Side-chain replacements in a minibinder against a flavodoxin-like protein

The target is a flavodoxin-like domain-containing protein from Eubacteriales.

Target sequence: MNRRYSMKAAVRFQSRGGNTKAVAEIIAKMAGVKAEKAEVTLDEYVDILFVGGGVYMGKMDESLYHFLEKLDVDKVGELVCFSTSGSMGTTLKQIEQIAIKKGISVNENKLLIRMLLRGHSFLGLEGGKLTDKQIEKVEKYTEKVLETTRMG

Starting binder sequence: NHIKIMMKIILGMMKFLNKFLEKLDDILEEGNQSSEERRRYERKIAIAEKAYLFLEKKLFYLIKQQ

Structure prediction before any mutation:
Amino acid sequence: MNRRYSMKAAVRFQSRGGNTKAVAEIIAKMAGVKAEKAEVTLDEYVDILFVGGGVYMGKMDESLYHFLEKLDVDKVGELVCFSTSGSMGTTLKQIEQIAIKKGISVNENKLLIRMLLRGHSFLGLEGGKLTDKQIEKVEKYTEKVLETTRMG
Amino acid sequence: NHIKIMMKIILGMMKFLNKFLEKLDDILEEGNQSSEERRRYERKIAIAEKAYLFLEKKLFYLIKQQ
Repeated sequence: MNRRYSMKAAVRFQSRGGNTKAVAEIIAKMAGVKAEKAEVTLDEYVDILFVGGGVYMGKMDESLYHFLEKLDVDKVGELVCFSTSGSMGTTLKQIEQIAIKKGISVNENKLLIRMLLRGHSFLGLEGGKLTDKQIEKVEKYTEKVLETTRMG
Repeated sequence: NHIKIMMKIILGMMKFLNKFLEKLDDILEEGNQSSEERRRYERKIAIAEKAYLFLEKKLFYLIKQQ
């Protein structure tokens, strides 16, 4: 018996230079939703919440931390982590740790895209440009999460 | 002028480390390594990650002096 039904998803991201935003937008398009900034409150229950952020000087951005701390466990069936970072996977680990501490179920699929820090106009660095390979990585991760959840 | 040159050199090293890390991630994702080989790649990743962070901190310090 196929239980495929209307799965509700949401995407929340934090991005300073556009790298994580670009990833979030691909995820949101595949899930049929709009990527929203972490500052946008999650008002209704979702089966899957994708949450992602960048890494800045080895640390997670404070706005993403505040979103996670305010997140209502009863509105999230399962949380799925992603991040972009030039170096460490700090934010990826911290999203998972905070979610677990709050009793939110965390999907085993996690995505880290190694991307050079962007957004400094002095050096002419544009953010949010993914290579074809990086796009493929994002798409494979998203498809795996959505297919696994749809099949139950 | 010397500060701008130094910043470009640092950025070049960060670009190299970024591509190096991406390559190492790809190698580990393929999953064809012995446990010992995997640990060697993970150590390289850890070193490269620390090097990148050090350079990132240096770059931002120099940016603030402009």

All structures and binding outcomes described here are computed predictions, and none has been measured.

With valine in place of Phe60 in the binder's second helix, predicted affinity increases. Phe60 lies against target Met57, Leu117 and His120, whereas valine reaches only Met57. Binder Glu56 gains a hydrogen bond to the backbone of target Met57, so removing the ring may let the helix sit more favorably. This variant becomes the baseline.

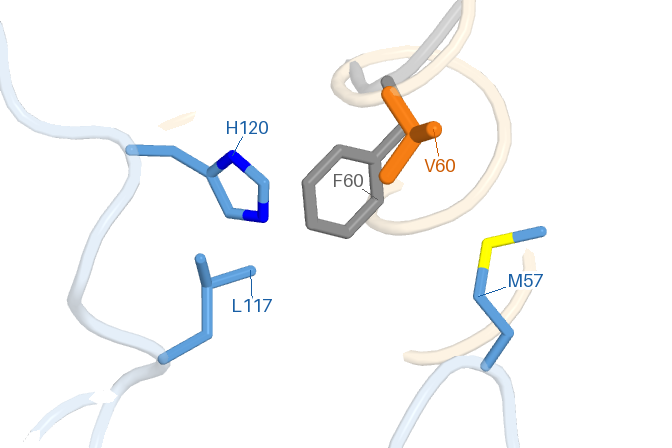
Valine in place of Phe60 near target Met57, Leu117 and His120, with the old side chain gray, the new one orange and target residues blue. Throughout, dashed lines are the polar contacts of just the one model drawn; the text goes by what most predictions agree on, which may be fewer bonds.

Tyrosine in place of binder Glu56 gives a much lower predicted affinity. The glutamate hydrogen-bonds to the target's Met57 backbone, and a bulky ring may be unable to fit and do the same. No reliable pose emerges, and Glu56 stays.

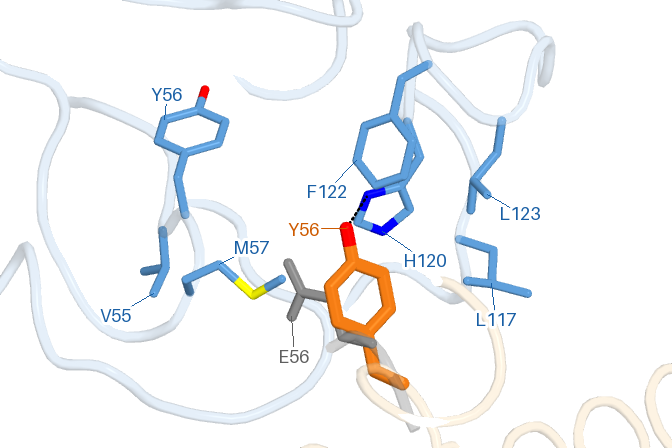
Tyrosine in place of Glu56, with target Tyr56, Met57 and Leu117.

Predicted affinity is essentially unchanged with glutamate in place of binder Tyr52. Both side chains rest on target Gly86 and Ser87, but glutamate loses tyrosine's contact with Leu116 and its hydrogen bond to the Leu117 backbone. Binder Asn18 gains contact with target Arg114. The ring appears dispensable, though the baseline is kept.

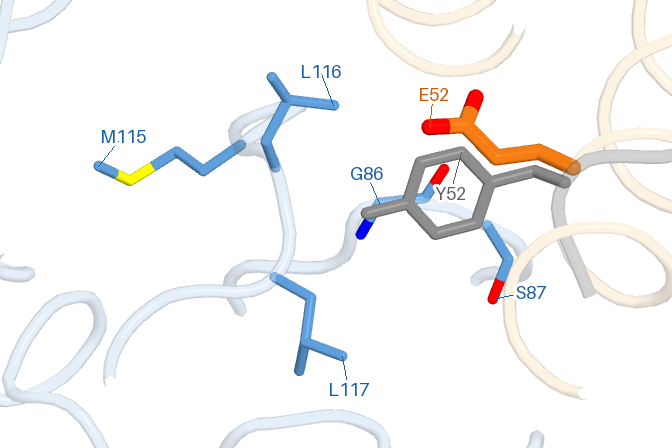
Glutamate in place of Tyr52, with target Gly86, Ser87, Leu116 and Leu117.

With glutamate in place of Lys15 in the binder's first helix, predicted affinity decreases. Lysine lies along target Leu116, which glutamate only grazes. Binder Asn18 gains hydrogen bonds to the target backbone, but binder Tyr52 loses its hold on target Leu116 and Leu117. The losses seem to outweigh the gains in this background, and the replacement is dropped.

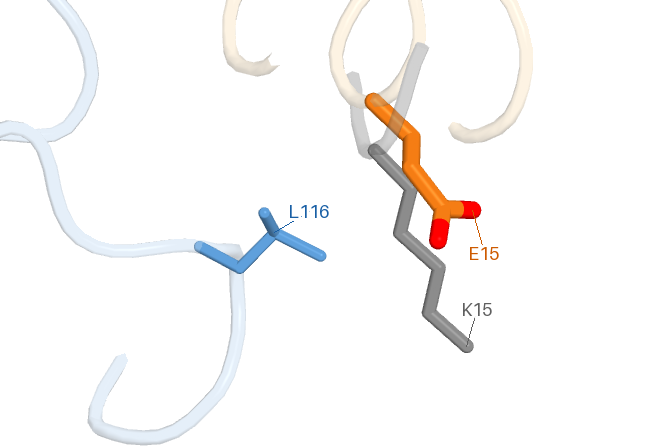
Glutamate in place of Lys15, beside target Leu116.

Arginine in place of binder Glu49, together with phenylalanine in place of Leu59, lowers predicted affinity sharply and leaves no dependable pose. Glu49 rests on target Ser87 and Met88 and forms a salt bridge with Arg114, while Leu59 only brushes target Leu117. Repulsion between arginines is plausible, but the effects cannot be separated. Neither replacement is kept.

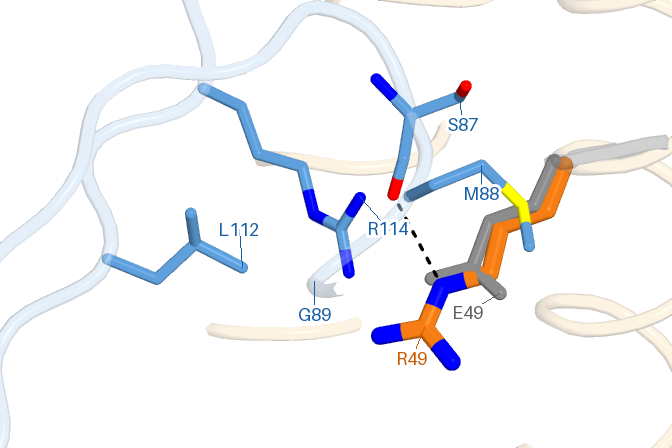
Arginine in place of Glu49, with target Ser87, Met88 and Arg114.

Predicted affinity is far lower with leucine in place of binder Glu22, and the binder cannot be placed with confidence. Glutamate lies against target Arg114 and hydrogen-bonds to Gln134. Leucine has no polar tip, which probably suits these surroundings poorly. The baseline stands.

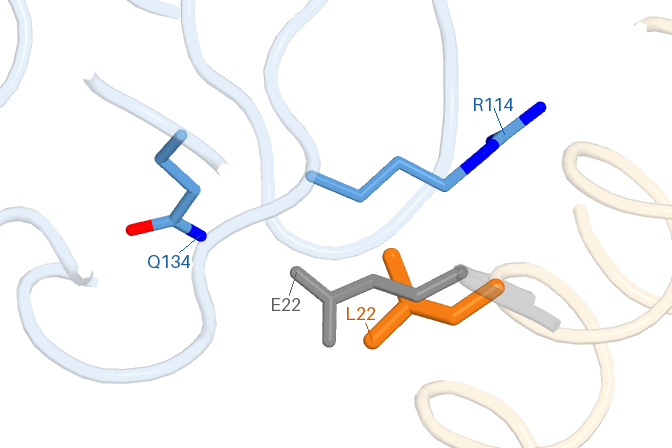
Leucine in place of Glu22, with target Arg114 and Gln134.

Aspartate in place of binder Glu29 decreases predicted affinity. Glutamate just reaches target Lys137, and the shorter aspartate has no lasting contact with the target. Reach toward the lysine may matter, although so faint a contact is a thin explanation. Glu29 is retained.

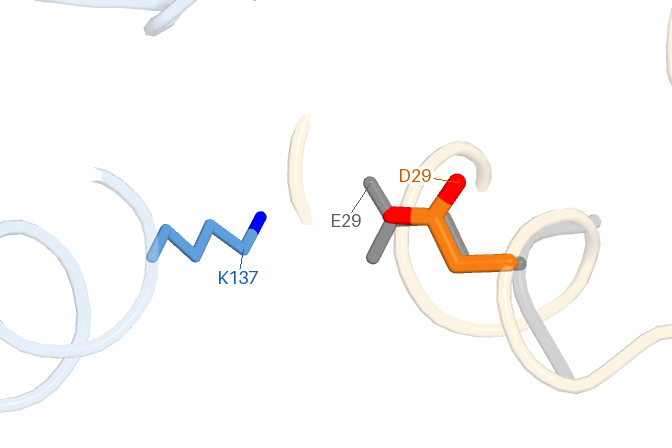
Aspartate in place of Glu29, near target Lys137.

With aspartate in place of binder Glu22, predicted affinity is lower. The side chain trades its contacts with target Arg114 and Gln134 for salt bridges to Lys133 and Lys137. Length appears to count for more than added charge pairing here, and glutamate stays.

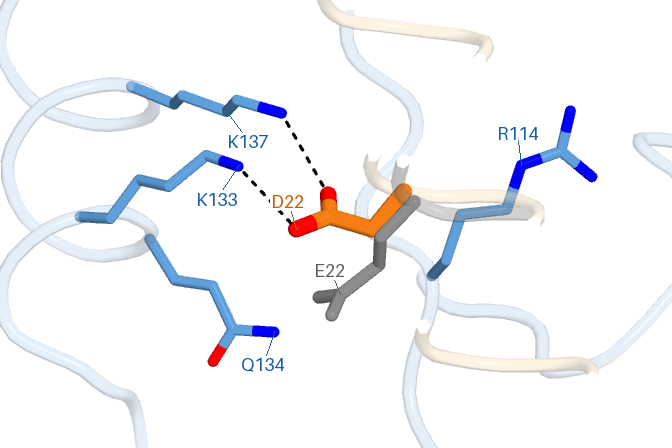
Aspartate in place of Glu22, with target Arg114, Lys133, Gln134 and Lys137.

Tyrosine in place of binder Glu49 causes a large decrease in predicted affinity, with no trustworthy pose. Tyrosine cannot reproduce glutamate's salt bridge to target Arg114, and its ring may crowd the loop carrying Ser87 and Met88. The variant is discarded.

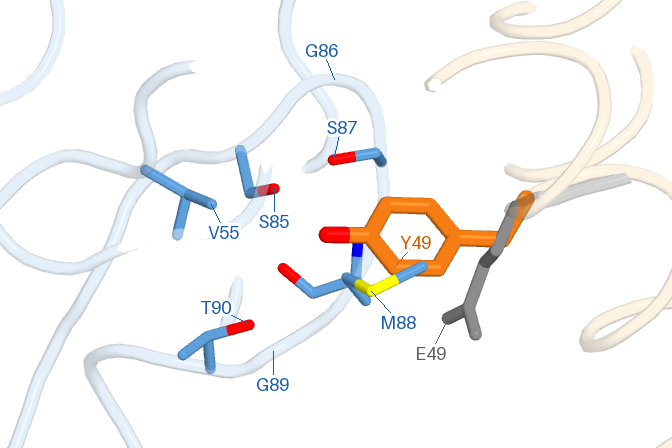
Tyrosine in place of Glu49, laid onto the baseline pose, with target Gly86, Ser87 and Met88.

Glutamine in place of binder Asp25 leaves predicted affinity about level. Aspartate forms a salt bridge with target Arg114, whereas glutamine hydrogen-bonds to that arginine and to the Leu112 backbone. Neutral hydrogen bonding apparently substitutes for the charge pair. The baseline keeps Asp25.

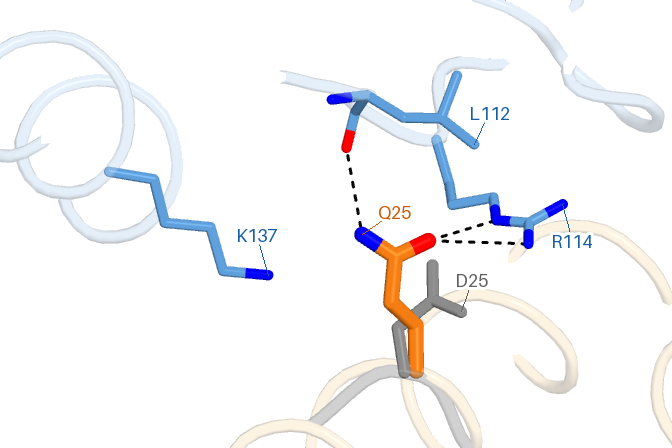
Glutamine in place of Asp25, with target Leu112, Arg114 and Lys137.

With aspartate in place of binder Glu49 and phenylalanine in place of Leu53, predicted affinity decreases steeply. Aspartate preserves the contacts with target Ser87, Met88 and Arg114. Phenylalanine keeps leucine's contact with target Met57 but loses Met88, and binder Glu56 loses its hydrogen bond to the target backbone. Either the shorter acid or the larger ring could be responsible, and both are rejected.

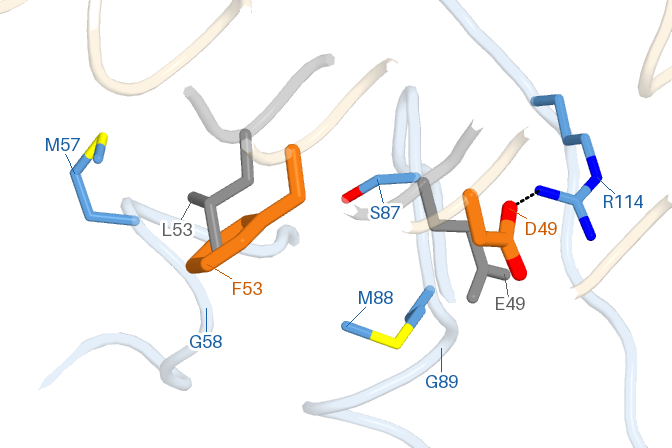
Aspartate in place of Glu49 and phenylalanine in place of Leu53, with target Met57, Ser87, Met88 and Arg114.

Predicted affinity is higher with valine in place of binder Tyr52. Valine still covers target Gly86 and Ser87 while giving up Leu116 and the hydrogen bond to Leu117. The first helix adjusts: Met14 takes over from Lys15 against target Leu116, Asn18 shifts from target Met115 to Arg114, and Glu22 exchanges target Gln134 for a salt bridge with Lys137. Since glutamate at position 52 brings no gain, valine's compact, nonpolar shape may be what helps. This is the new baseline.

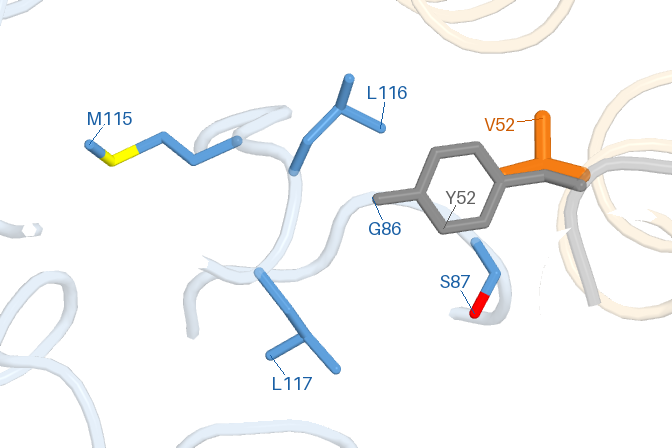
Valine in place of Tyr52, with target Gly86, Ser87, Leu116 and Leu117.

Lysine in place of binder Leu53, combined with phenylalanine in place of Leu59, makes predicted affinity much lower. Leu53 sits on target Met57 and Gly58, whereas lysine only skims Ser87 and Met88. Position 59 moves from target Phe122 to Leu117, and binder Asn18 and Glu22 lose contacts. A charge may be unwelcome among the methionines, though neither replacement is tested alone. The baseline is unaltered.

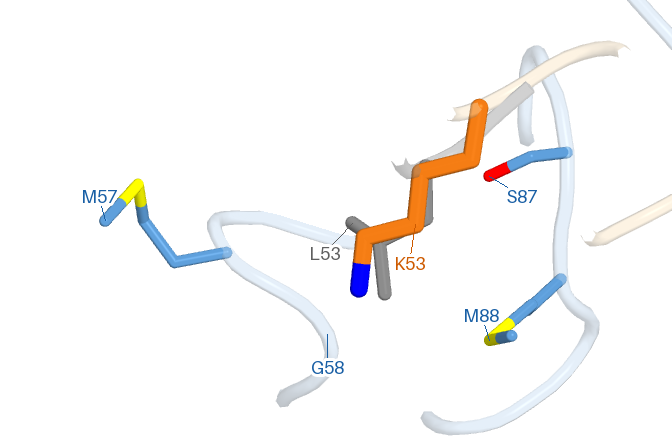
Lysine in place of Leu53, with target Met57, Gly58, Ser87 and Met88.

With glutamate in place of binder Lys15 and glutamine in place of Glu22, predicted affinity increases. Glu15 lies against target Leu116, which lysine hardly reaches in this baseline. Gln22 gives up the salt bridge to target Lys137 but rests on Arg114 and hydrogen-bonds to its backbone. Binder Glu29 now pairs with target Lys137, and binder Leu53 regains target Met88. Glu15 alone is unfavorable in the earlier, Tyr52 background, so the gain could reflect Gln22, the changed background or the combination. Both replacements enter the baseline.

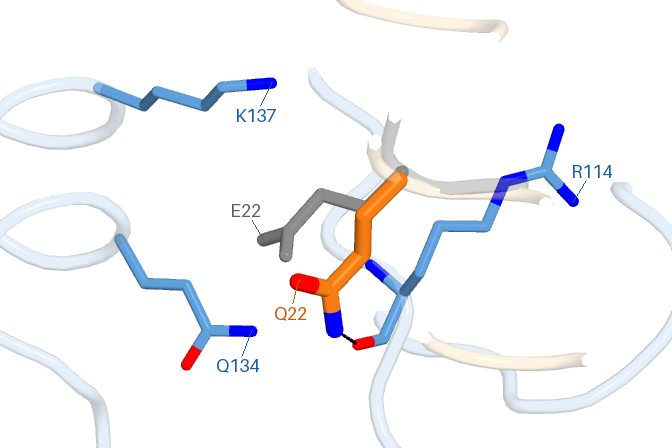
Glutamine in place of Glu22, with target Arg114, Gln134 and Lys137.

Predicted affinity is far lower with threonine in place of binder Leu21 and arginine in place of Leu53. The pose shifts, and position 21 moves from target Arg114 to Leu116. Position 53 leaves target Met57, Gly58 and Met88, hydrogen-bonding to the Leu116 backbone but approaching the like charge of Arg118. Binder Gln22 also loses its hydrogen bond. The leucines may help fix the binder's position, and both stay.

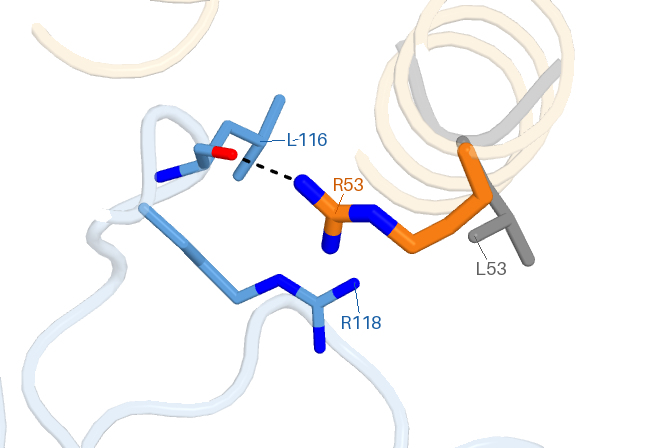
Arginine in place of Leu53, with target Leu116 and Arg118 and the old binder laid onto the new pose.

Arginine in place of binder Lys50 makes little difference to predicted affinity. It lies more fully against target Met88 than lysine does, but this contact seems to add little. The baseline is retained.

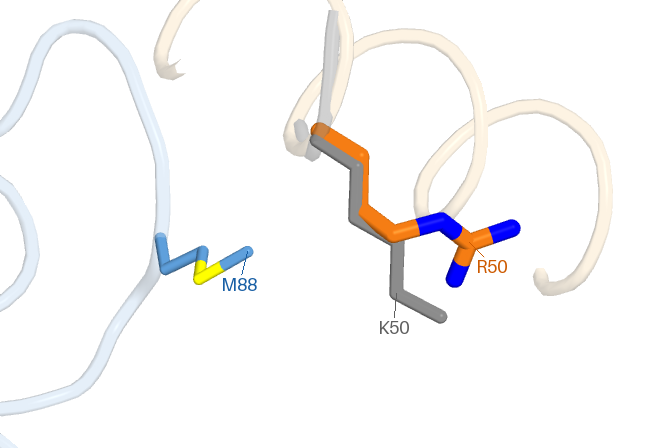
Arginine in place of Lys50, beside target Met88.

With lysine in place of binder Leu21 and isoleucine in place of Val52, predicted affinity decreases greatly and no credible pose is found. Leu21 rests on target Arg114, which could repel a lysine, and Val52 sits on target Gly86 and Ser87. Extra bulk alone is a weak explanation at position 52, which also accommodates tyrosine, but the replacements are not separated. Neither is adopted.

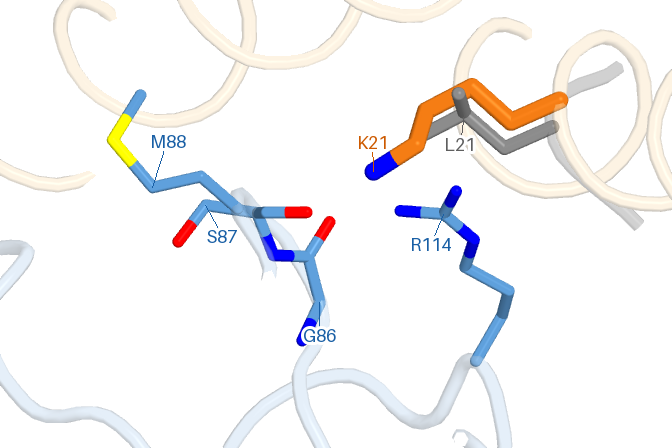
Lysine in place of Leu21, laid onto the baseline pose, with target Gly86, Ser87, Met88 and Arg114.

The best design overall carries Glu15, Gln22, Val52 and Val60. Its predicted affinity is far higher than that of the starting binder, and its interface is modelled with confidence.

Final binder sequence: NHIKIMMKIILGMMEFLNKFLQKLDDILEEGNQSSEERRRYERKIAIAEKAVLFLEKKLVYLIKQQ

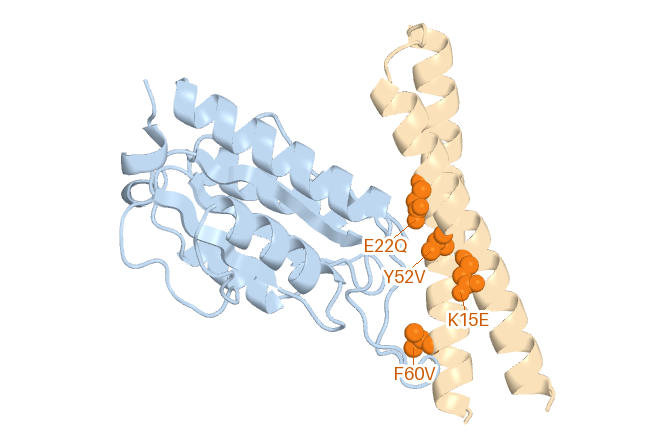
The final complex, with the target pale blue, the binder pale orange and the side chains that differ from the start as orange spheres.

The predictions favor a binder that surrounds target Arg114 with glutamate at position 49, leucine at 21, a long polar side chain at 22, and aspartate or glutamine at 25. Acidic binder residues also meet the target's lysines, with Asp26 pairing with Lys133 and Lys137, and glutamate preferred to aspartate at 29. Binder Met14, Glu15 and Asn18 cover target Leu116.

Along the binder's second helix, the predictions favor valine at 52 against target Gly86 and Ser87, leucine at 53 between target Met57 and Met88, glutamate at 56 for the Met57 backbone, and valine at 60 against the same methionine. They disfavor tyrosine at binder positions 49 and 56, and leucine or aspartate at 22. Positive charges at 21, 49 and 53 and phenylalanine at 53 or 59 also appear best avoided, although that evidence comes only from paired replacements.